Researcher: The target is a DUF1311 domain-containing protein from Hymenobacteraceae, with this sequence: MIQTRRALFLGFFIIFTFSTRAQTVTEFNGIDRHYQTCLDKGSNMLNCFQGYYYQMDSLLNVVYNNLRHPLNLLEKAALKKEQLNWLARRDAYFKEVDTALAAENKDGFAGSDSRMIAFDDKARFVRKRVEELLIKLAESQKHQSK

The starting minibinder is: MAALRRLYRFVRRRGPRPGRSGRARRFFFRMFARWFGAFLRRRGRRPTEEEIRRSYEELLALPGDDFDRIFRRFAR

All structures and binding outcomes here are predicted from modelled complexes, not measured.

With Glu57→Arg, is the binder predicted to become less sticky toward the target?

Modeller: No, about equally sticky. Position 57 is in the binder's third helix, and neither side chain makes lasting contact with the target, which probably explains why reversing the charge matters so little. The starting design remains the parent, the design on which the next candidate is built.

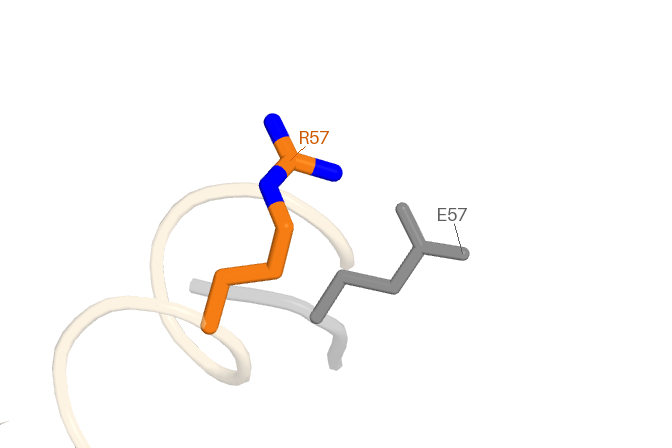
Glu57→Arg has no target residue close enough to draw; close-ups show the old side chain in gray, the new one in orange and target residues in blue. Here and below, any dashes link polar atoms that lie close in one sampled model; the description keeps to bonds found in a majority of the models.

Researcher: Does Arg17→Asn reduce the binder's predicted affinity?

Modeller: Yes, it seems to decrease. Arg17, in the loop between the binder's first two helices, forms a salt bridge with target Asp40. Asparagine is shorter and neutral, so it cannot supply that charge pairing. The candidate has no reliable placement on the target, and the parent stays.

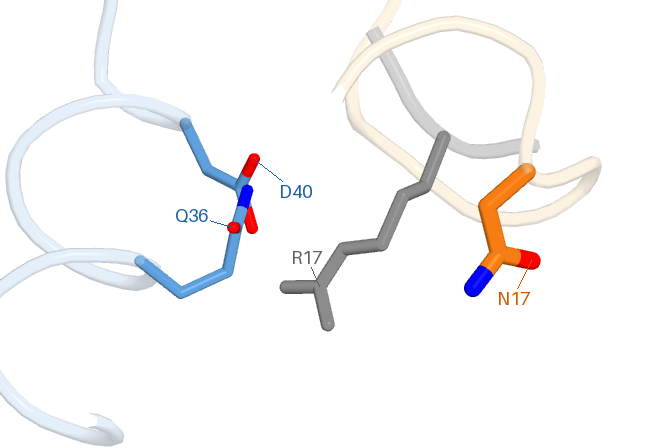
Arg17→Asn with target Gln36 and Asp40.

Researcher: Is the Arg17→Leu candidate expected to bind less or more avidly than the parent?

Modeller: Far less avidly, again without a trustworthy pose. Leucine offers target Asp40 neither charge nor hydrogen bonds. With both neutral replacements set aside, I infer that this spot suits a long, positive side chain.

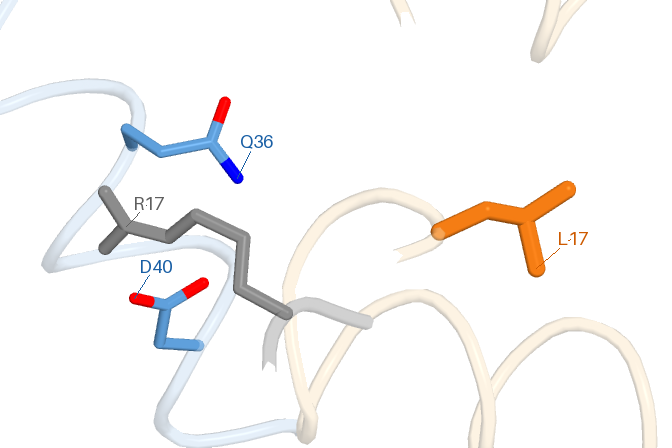
Arg17→Leu, overlaid on the parent's pose, with target Gln36 and Asp40.

Researcher: Does Phe10→Leu make the modelled binder less sticky?

Modeller: Yes, much less, so Phe10 stays. From the binder's first helix, its ring rests against target Phe49, Ile117 and Asp120. The candidate's position is too uncertain to read contacts from. Leucine is also hydrophobic, so the ring's size and flat shape probably matter.

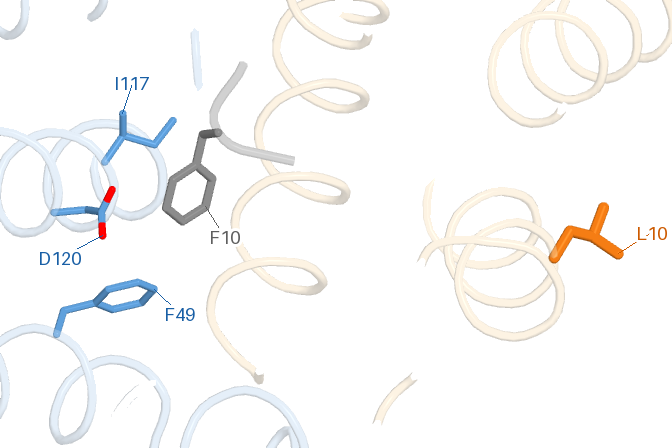
Phe10→Leu, overlaid on the parent's pose, with target Phe49, Ile117 and Asp120.

Researcher: Does Arg20→Tyr lower the computed affinity?

Modeller: Yes, it seems to fall sharply. The binder's Arg20, another loop residue, lies against target Asp40 and forms a salt bridge with it. Tyrosine can donate a hydrogen bond but has no positive charge, a likely reason the candidate finds no convincing placement. The parent is unchanged.

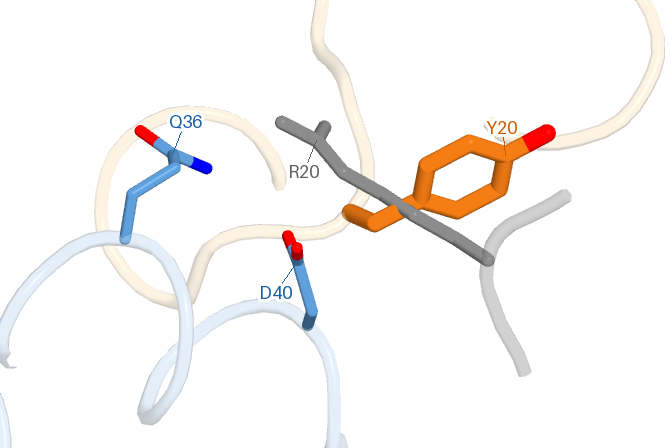
Arg20→Tyr, overlaid on the parent's pose, with target Gln36 and Asp40.

Researcher: Should Pro16→Gly bind less or more avidly in the predictions?

Modeller: Far less avidly, and it is dropped. The binder's Pro16 has no persistent target contact and the candidate has no dependable pose, so contacts don't explain this. Proline restricts the backbone while glycine frees it, so Pro16 may hold the loop in a shape that presents its arginines to the target.

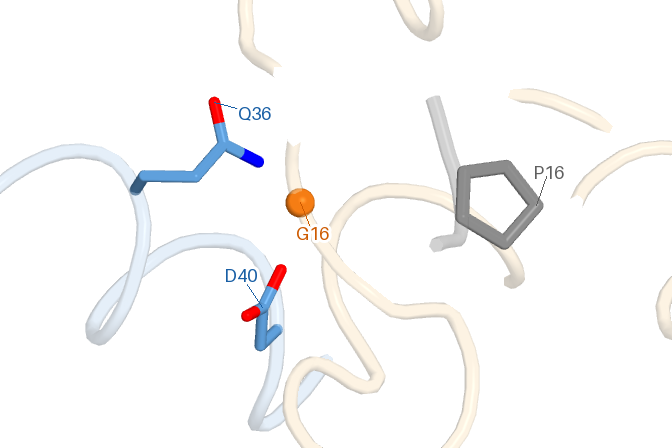
Pro16→Gly, overlaid on the parent's pose, with target Gln36 and Asp40.

Researcher: With Arg14→Ser/Phe27→Val, is the binder predicted to be less sticky?

Modeller: Yes, far less, with no reliable pose, and neither mutation is kept. Arg14, in the binder's first helix, lies against target Tyr35 and Leu39 and makes a backbone hydrogen bond with Gln36, though it sits near the like-charged Arg124. Phe27, in the second helix, covers target Met45 and Met116. Both replacements are smaller and could leave gaps, but their effects can't be separated.

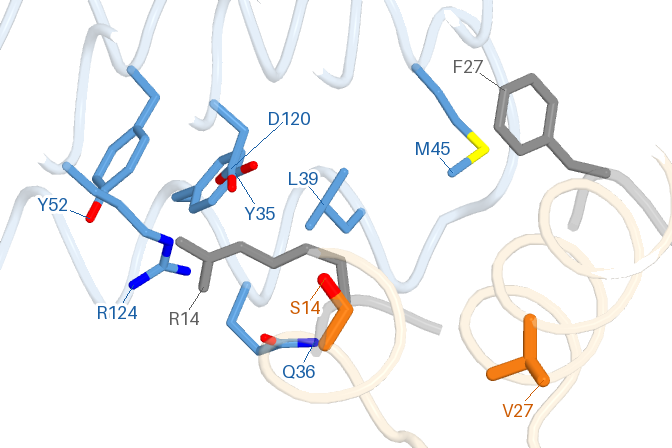
Arg14→Ser/Phe27→Val with target Tyr35, Gln36, Leu39, Met45, Tyr52, Asp120 and Arg124.

Researcher: Does Arg14→Glu/Phe28→Tyr reduce predicted affinity?

Modeller: Yes, steeply, so the parent stands. Glutamate would remove the repulsion with target Arg124 but bring a negative charge near target Asp120. The binder's Phe28, in the second helix, only grazes target Leu39 and Met45, and tyrosine would add a hydroxyl by those greasy side chains. Either could hurt, and the candidate's placement is too uncertain to say more.

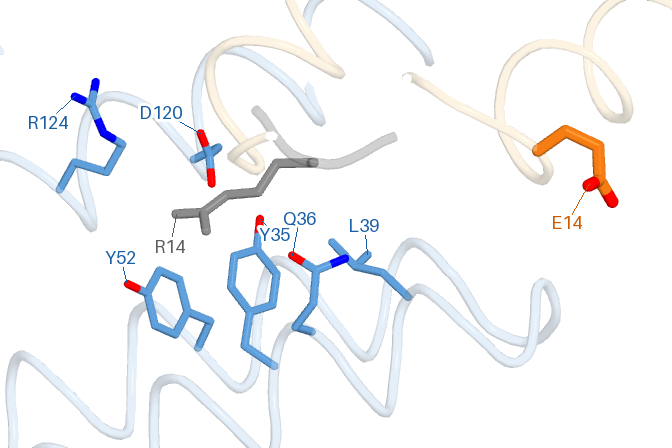
Arg14→Glu, overlaid on the parent's pose, with target Tyr35, Gln36, Leu39, Tyr52, Asp120 and Arg124.

Researcher: Is Ala38→Leu expected to bind less or more avidly than the parent?

Modeller: Far more avidly. Ala38, in the binder's second helix, touches Phe109 in a target loop. Leucine keeps that contact and reaches target Gly108 too, probably burying nonpolar surface that alanine's methyl group leaves open. The gain comes even though binder Arg14 loses its backbone hydrogen bond with target Gln36. This candidate becomes the parent.

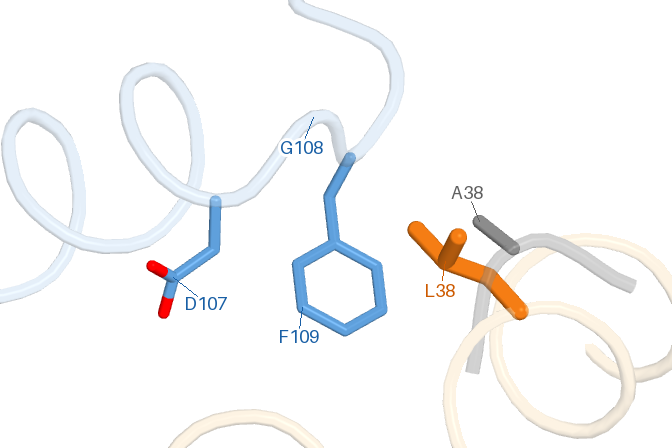
Ala38→Leu with target Asp107, Gly108 and Phe109.

Researcher: Does Arg34→Tyr leave the modelled binder less sticky?

Modeller: Yes, less sticky, so Arg34 stays. It reaches from the binder's second helix to form a salt bridge with target Asp113, whereas tyrosine only brushes target Gly108. Binder Arg17 also loses a contact it has with target Gln36 in this parent. A glancing aromatic contact seems a poor trade for a charge pair.

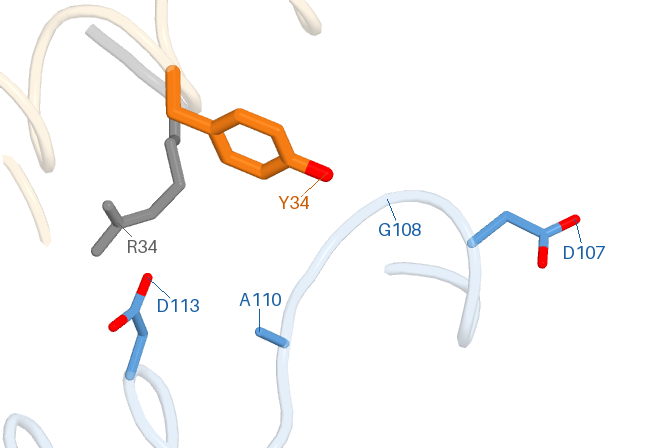
Arg34→Tyr with target Asp107, Gly108, Ala110 and Asp113.

Researcher: Does Ile52→Leu lower the computed affinity?

Modeller: No, it seems to increase, and this is the new parent. The contacts don't explain why: neither residue engages the target from the binder's third helix, and binder Arg42 actually stops resting against target Asp107. Leucine generally suits helices better than isoleucine, so it may steady the fold, but that is conjecture.

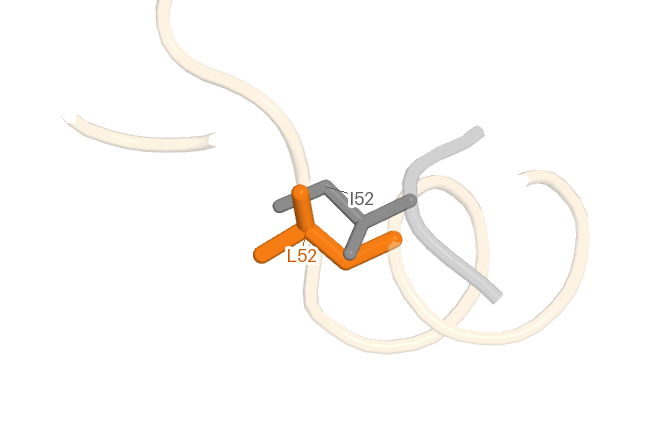
Ile52→Leu, with no target residue close enough to draw.

Researcher: Is Arg23→Lys predicted to bind less or more avidly?

Modeller: Less avidly, so it is not kept. Arg23, early in the binder's second helix, lies against Gly42 in a target loop. Lysine preserves the charge and touches both Gly42 and Ser43, while binder Arg14 gains contact with target Leu39. These contacts don't account for the decline; touching more residues need not mean a better design.

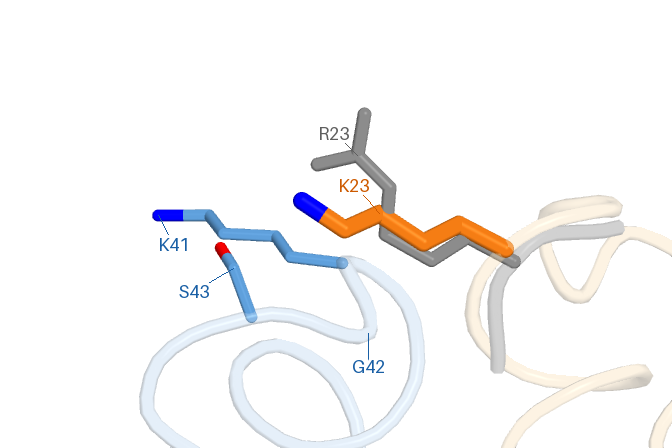
Arg23→Lys with target Lys41, Gly42 and Ser43.

Researcher: With Tyr8→Phe/Arg14→His, is the binder expected to become less sticky?

Modeller: No, stickier, and both mutations enter the parent. Position 8, in the binder's first helix, stays off the target either way. In the outgoing parent, Arg14 touches target Tyr35 and forms a salt bridge with Asp120, but lies near the positive Arg124. His14 nestles among target Tyr35, Leu39, Phe49 and Asp120 and hydrogen-bonds to Asp120.

Binder Phe10 also gains target Met116, and binder Met31 gains target Ile117, while binder Ala3 loses target Phe109. A compact, mostly neutral ring plausibly suits this mixed pocket and avoids the repulsion, but Phe8 may contribute too.

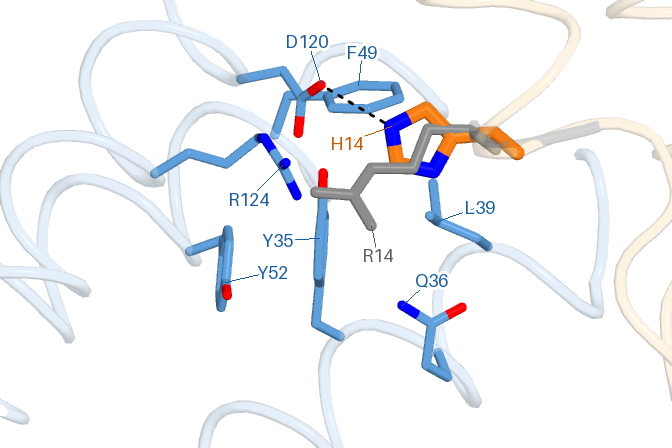
Arg14→His with target Tyr35, Gln36, Leu39, Phe49, Tyr52, Asp120 and Arg124.

Researcher: On this parent, does Arg23→Lys reduce predicted affinity?

Modeller: No, it seems steady, and Arg23 is retained. Here the arginine lies against target Gly42 and Ser43, while lysine touches Gly42 and hydrogen-bonds to Ser43. That bond may compensate this time. The mutation's effect apparently depends on the surrounding design, though it helps in neither parent.

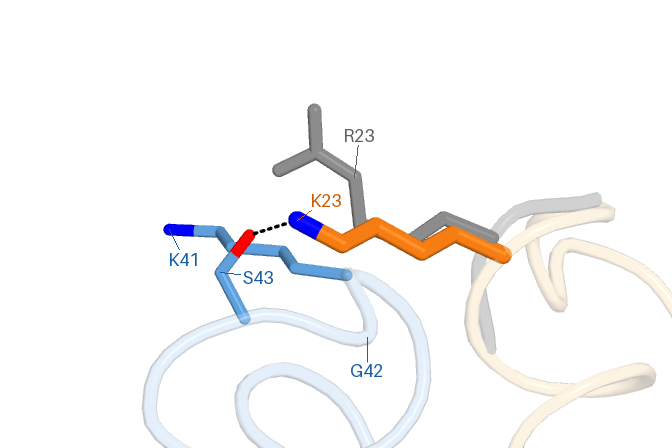
Arg23→Lys with target Lys41, Gly42 and Ser43.

Researcher: Would Phe10→Ile/Gly19→Met bind less or more avidly, as modelled?

Modeller: Far less avidly, with no credible pose, so both are dropped. The binder's Phe10 now contacts target Phe49, Met116, Ile117 and Asp120, a surface that branched isoleucine may cover poorly. Gly19, in the binder's loop, just skims target Asp40, and methionine could crowd or reshape that turn. The result fits a need for the ring at position 10 without isolating it.

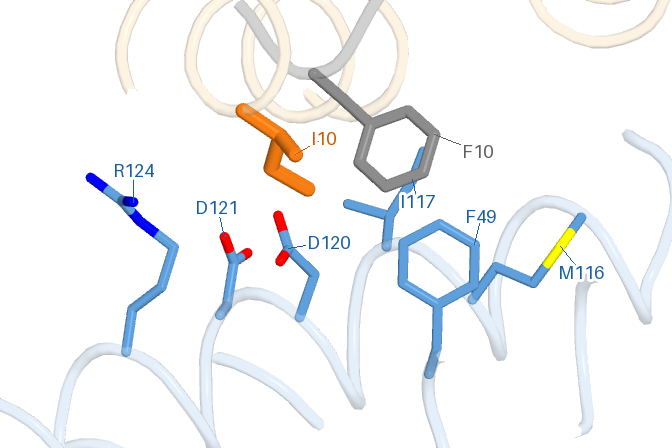
Phe10→Ile, overlaid on the parent's pose, with target Phe49, Met116, Ile117, Asp120, Asp121 and Arg124.

Researcher: Does Leu7→Met make the binder less sticky in the predictions?

Modeller: No, about equally sticky. Leu7, in the binder's first helix, sits against target Ile117. Methionine touches it only lightly, while binder Ala3 regains target Phe109. The position seems to tolerate either hydrophobic side chain, and the parent keeps leucine.

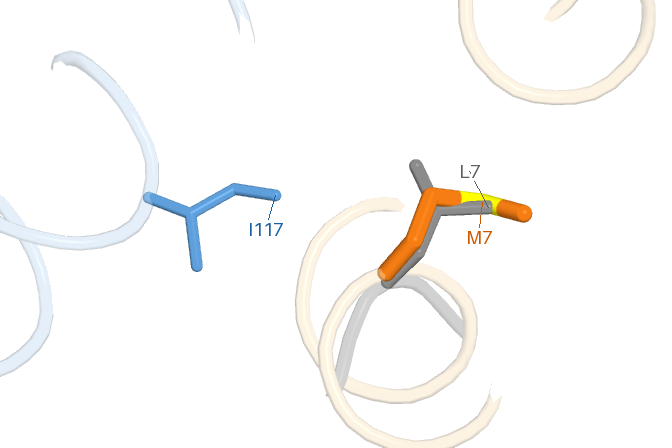
Leu7→Met with target Ile117.

Researcher: Does Phe10→Leu/Phe28→Gln reduce the expected affinity?

Modeller: Yes, greatly, and the parent stays. Leu10 still meets target Phe49, Ile117 and Asp120 but misses Met116. The binder's Phe28 rests against target Met45 and Phe49 in this parent, and polar glutamine gives up both. Binder His14 gains a hydrogen bond to target Gln36 but stops packing against Phe49 and Asp120, and binder Arg20 loses its bond to the Gln36 backbone.

The hydrophobic centre appears to loosen. Since Phe10→Leu alone is very damaging in the starting design, Gln28's share is unclear.

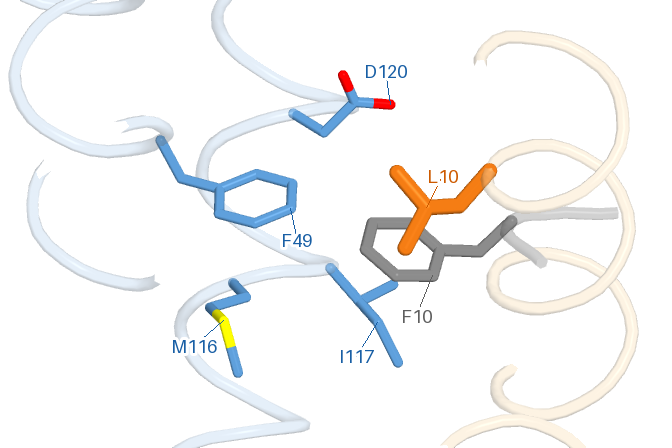
Phe10→Leu with target Phe49, Met116, Ile117 and Asp120.

Researcher: Is Arg12→Lys predicted to bind less or more avidly than the parent?

Modeller: About equally avidly. Position 12 is in the binder's first helix, but neither residue holds a contact with the target and the charge is conserved, so the interface probably sees little difference. Arg12 stays.

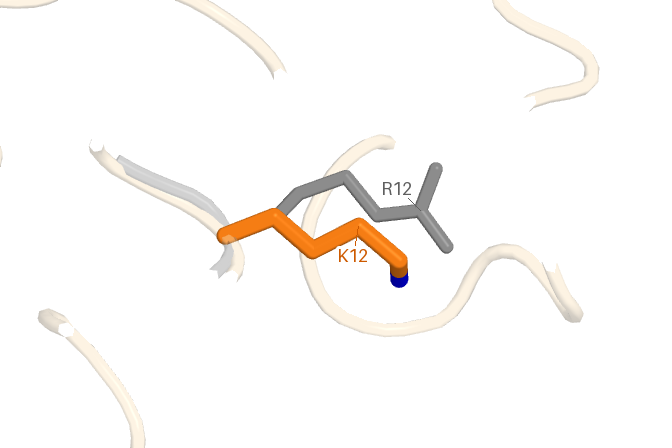
Arg12→Lys, with no target residue close enough to draw.

Researcher: With Ala24→Gly, does the modelled binder become less sticky?

Modeller: No, about equally sticky, and the parent is kept. Ala24, in the binder's second helix, lightly touches the target from Leu39 through Gly42, and glycine loses only Lys41. Nearby, binder Ser21 rearranges its contacts with target Asp40 and loses its hydrogen bond to the Lys41 backbone. Binder Arg23 leaves target Gly42, and binder Ala3 gains target Phe109. The methyl group seems dispensable.

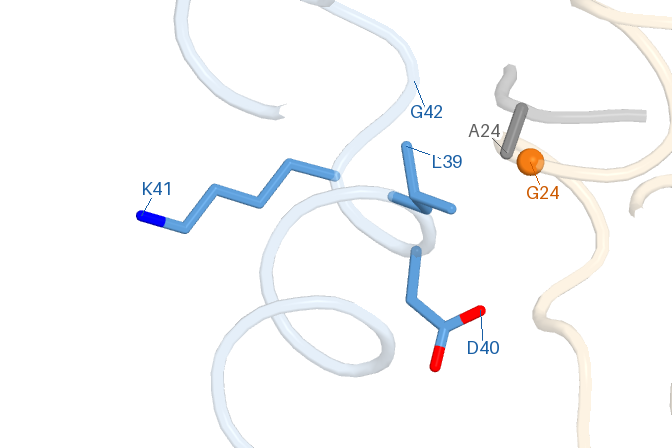
Ala24→Gly with target Leu39, Asp40, Lys41 and Gly42.

Researcher: Which design comes out best overall?

Modeller: The one carrying Tyr8→Phe/Arg14→His/Ala38→Leu/Ile52→Leu. It is predicted to bind far better than the starting design, and its interface is modelled with confidence.

Its sequence is: MAALRRLFRFVRRHGPRPGRSGRARRFFFRMFARWFGLFLRRRGRRPTEEELRRSYEELLALPGDDFDRIFRRFAR

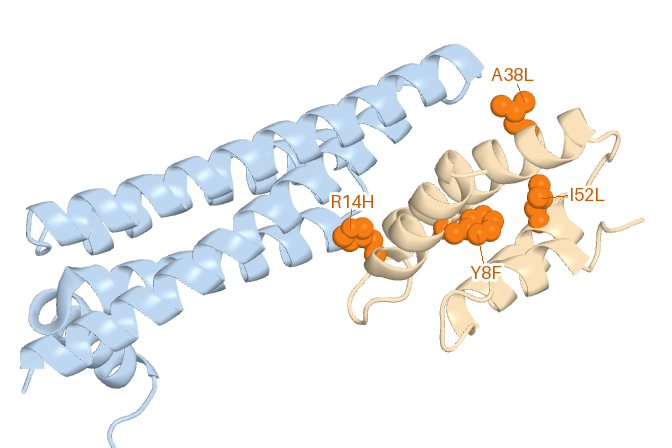
The final complex, with the target in pale blue, the binder in pale orange and side chains that differ from the start as orange spheres.

Researcher: What does this target want from a binder?

Modeller: The predictions favor a hydrophobic centre bordered by positive charges. Binder Phe10 covers target Phe49, Met116 and Ile117, with Phe27 and Phe28 over Met45 and its surroundings, although those two are never changed alone. Binder Leu7, Met31 and Trp35 also meet target Ile117. The clearest gain comes from leucine at binder position 38, against target Phe109. Histidine appears to suit position 14, beside target Tyr35 and Asp120, with the caveat that it arrives together with Phe8.

Around that centre, the predictions favor binder arginines at 17 and 20, near target Gln36 and Asp40, and at 34, opposite Asp113. Binder Arg6 and Arg13 also pair with acidic target residues, but are untested. Pro16 and Leu52 are favored too, perhaps for shaping the binder itself.

The changes to avoid, on these predictions, are replacing the Phe10 ring with an aliphatic side chain, putting neutral residues at 17, 20 or 34, and loosening the loop with glycine at 16.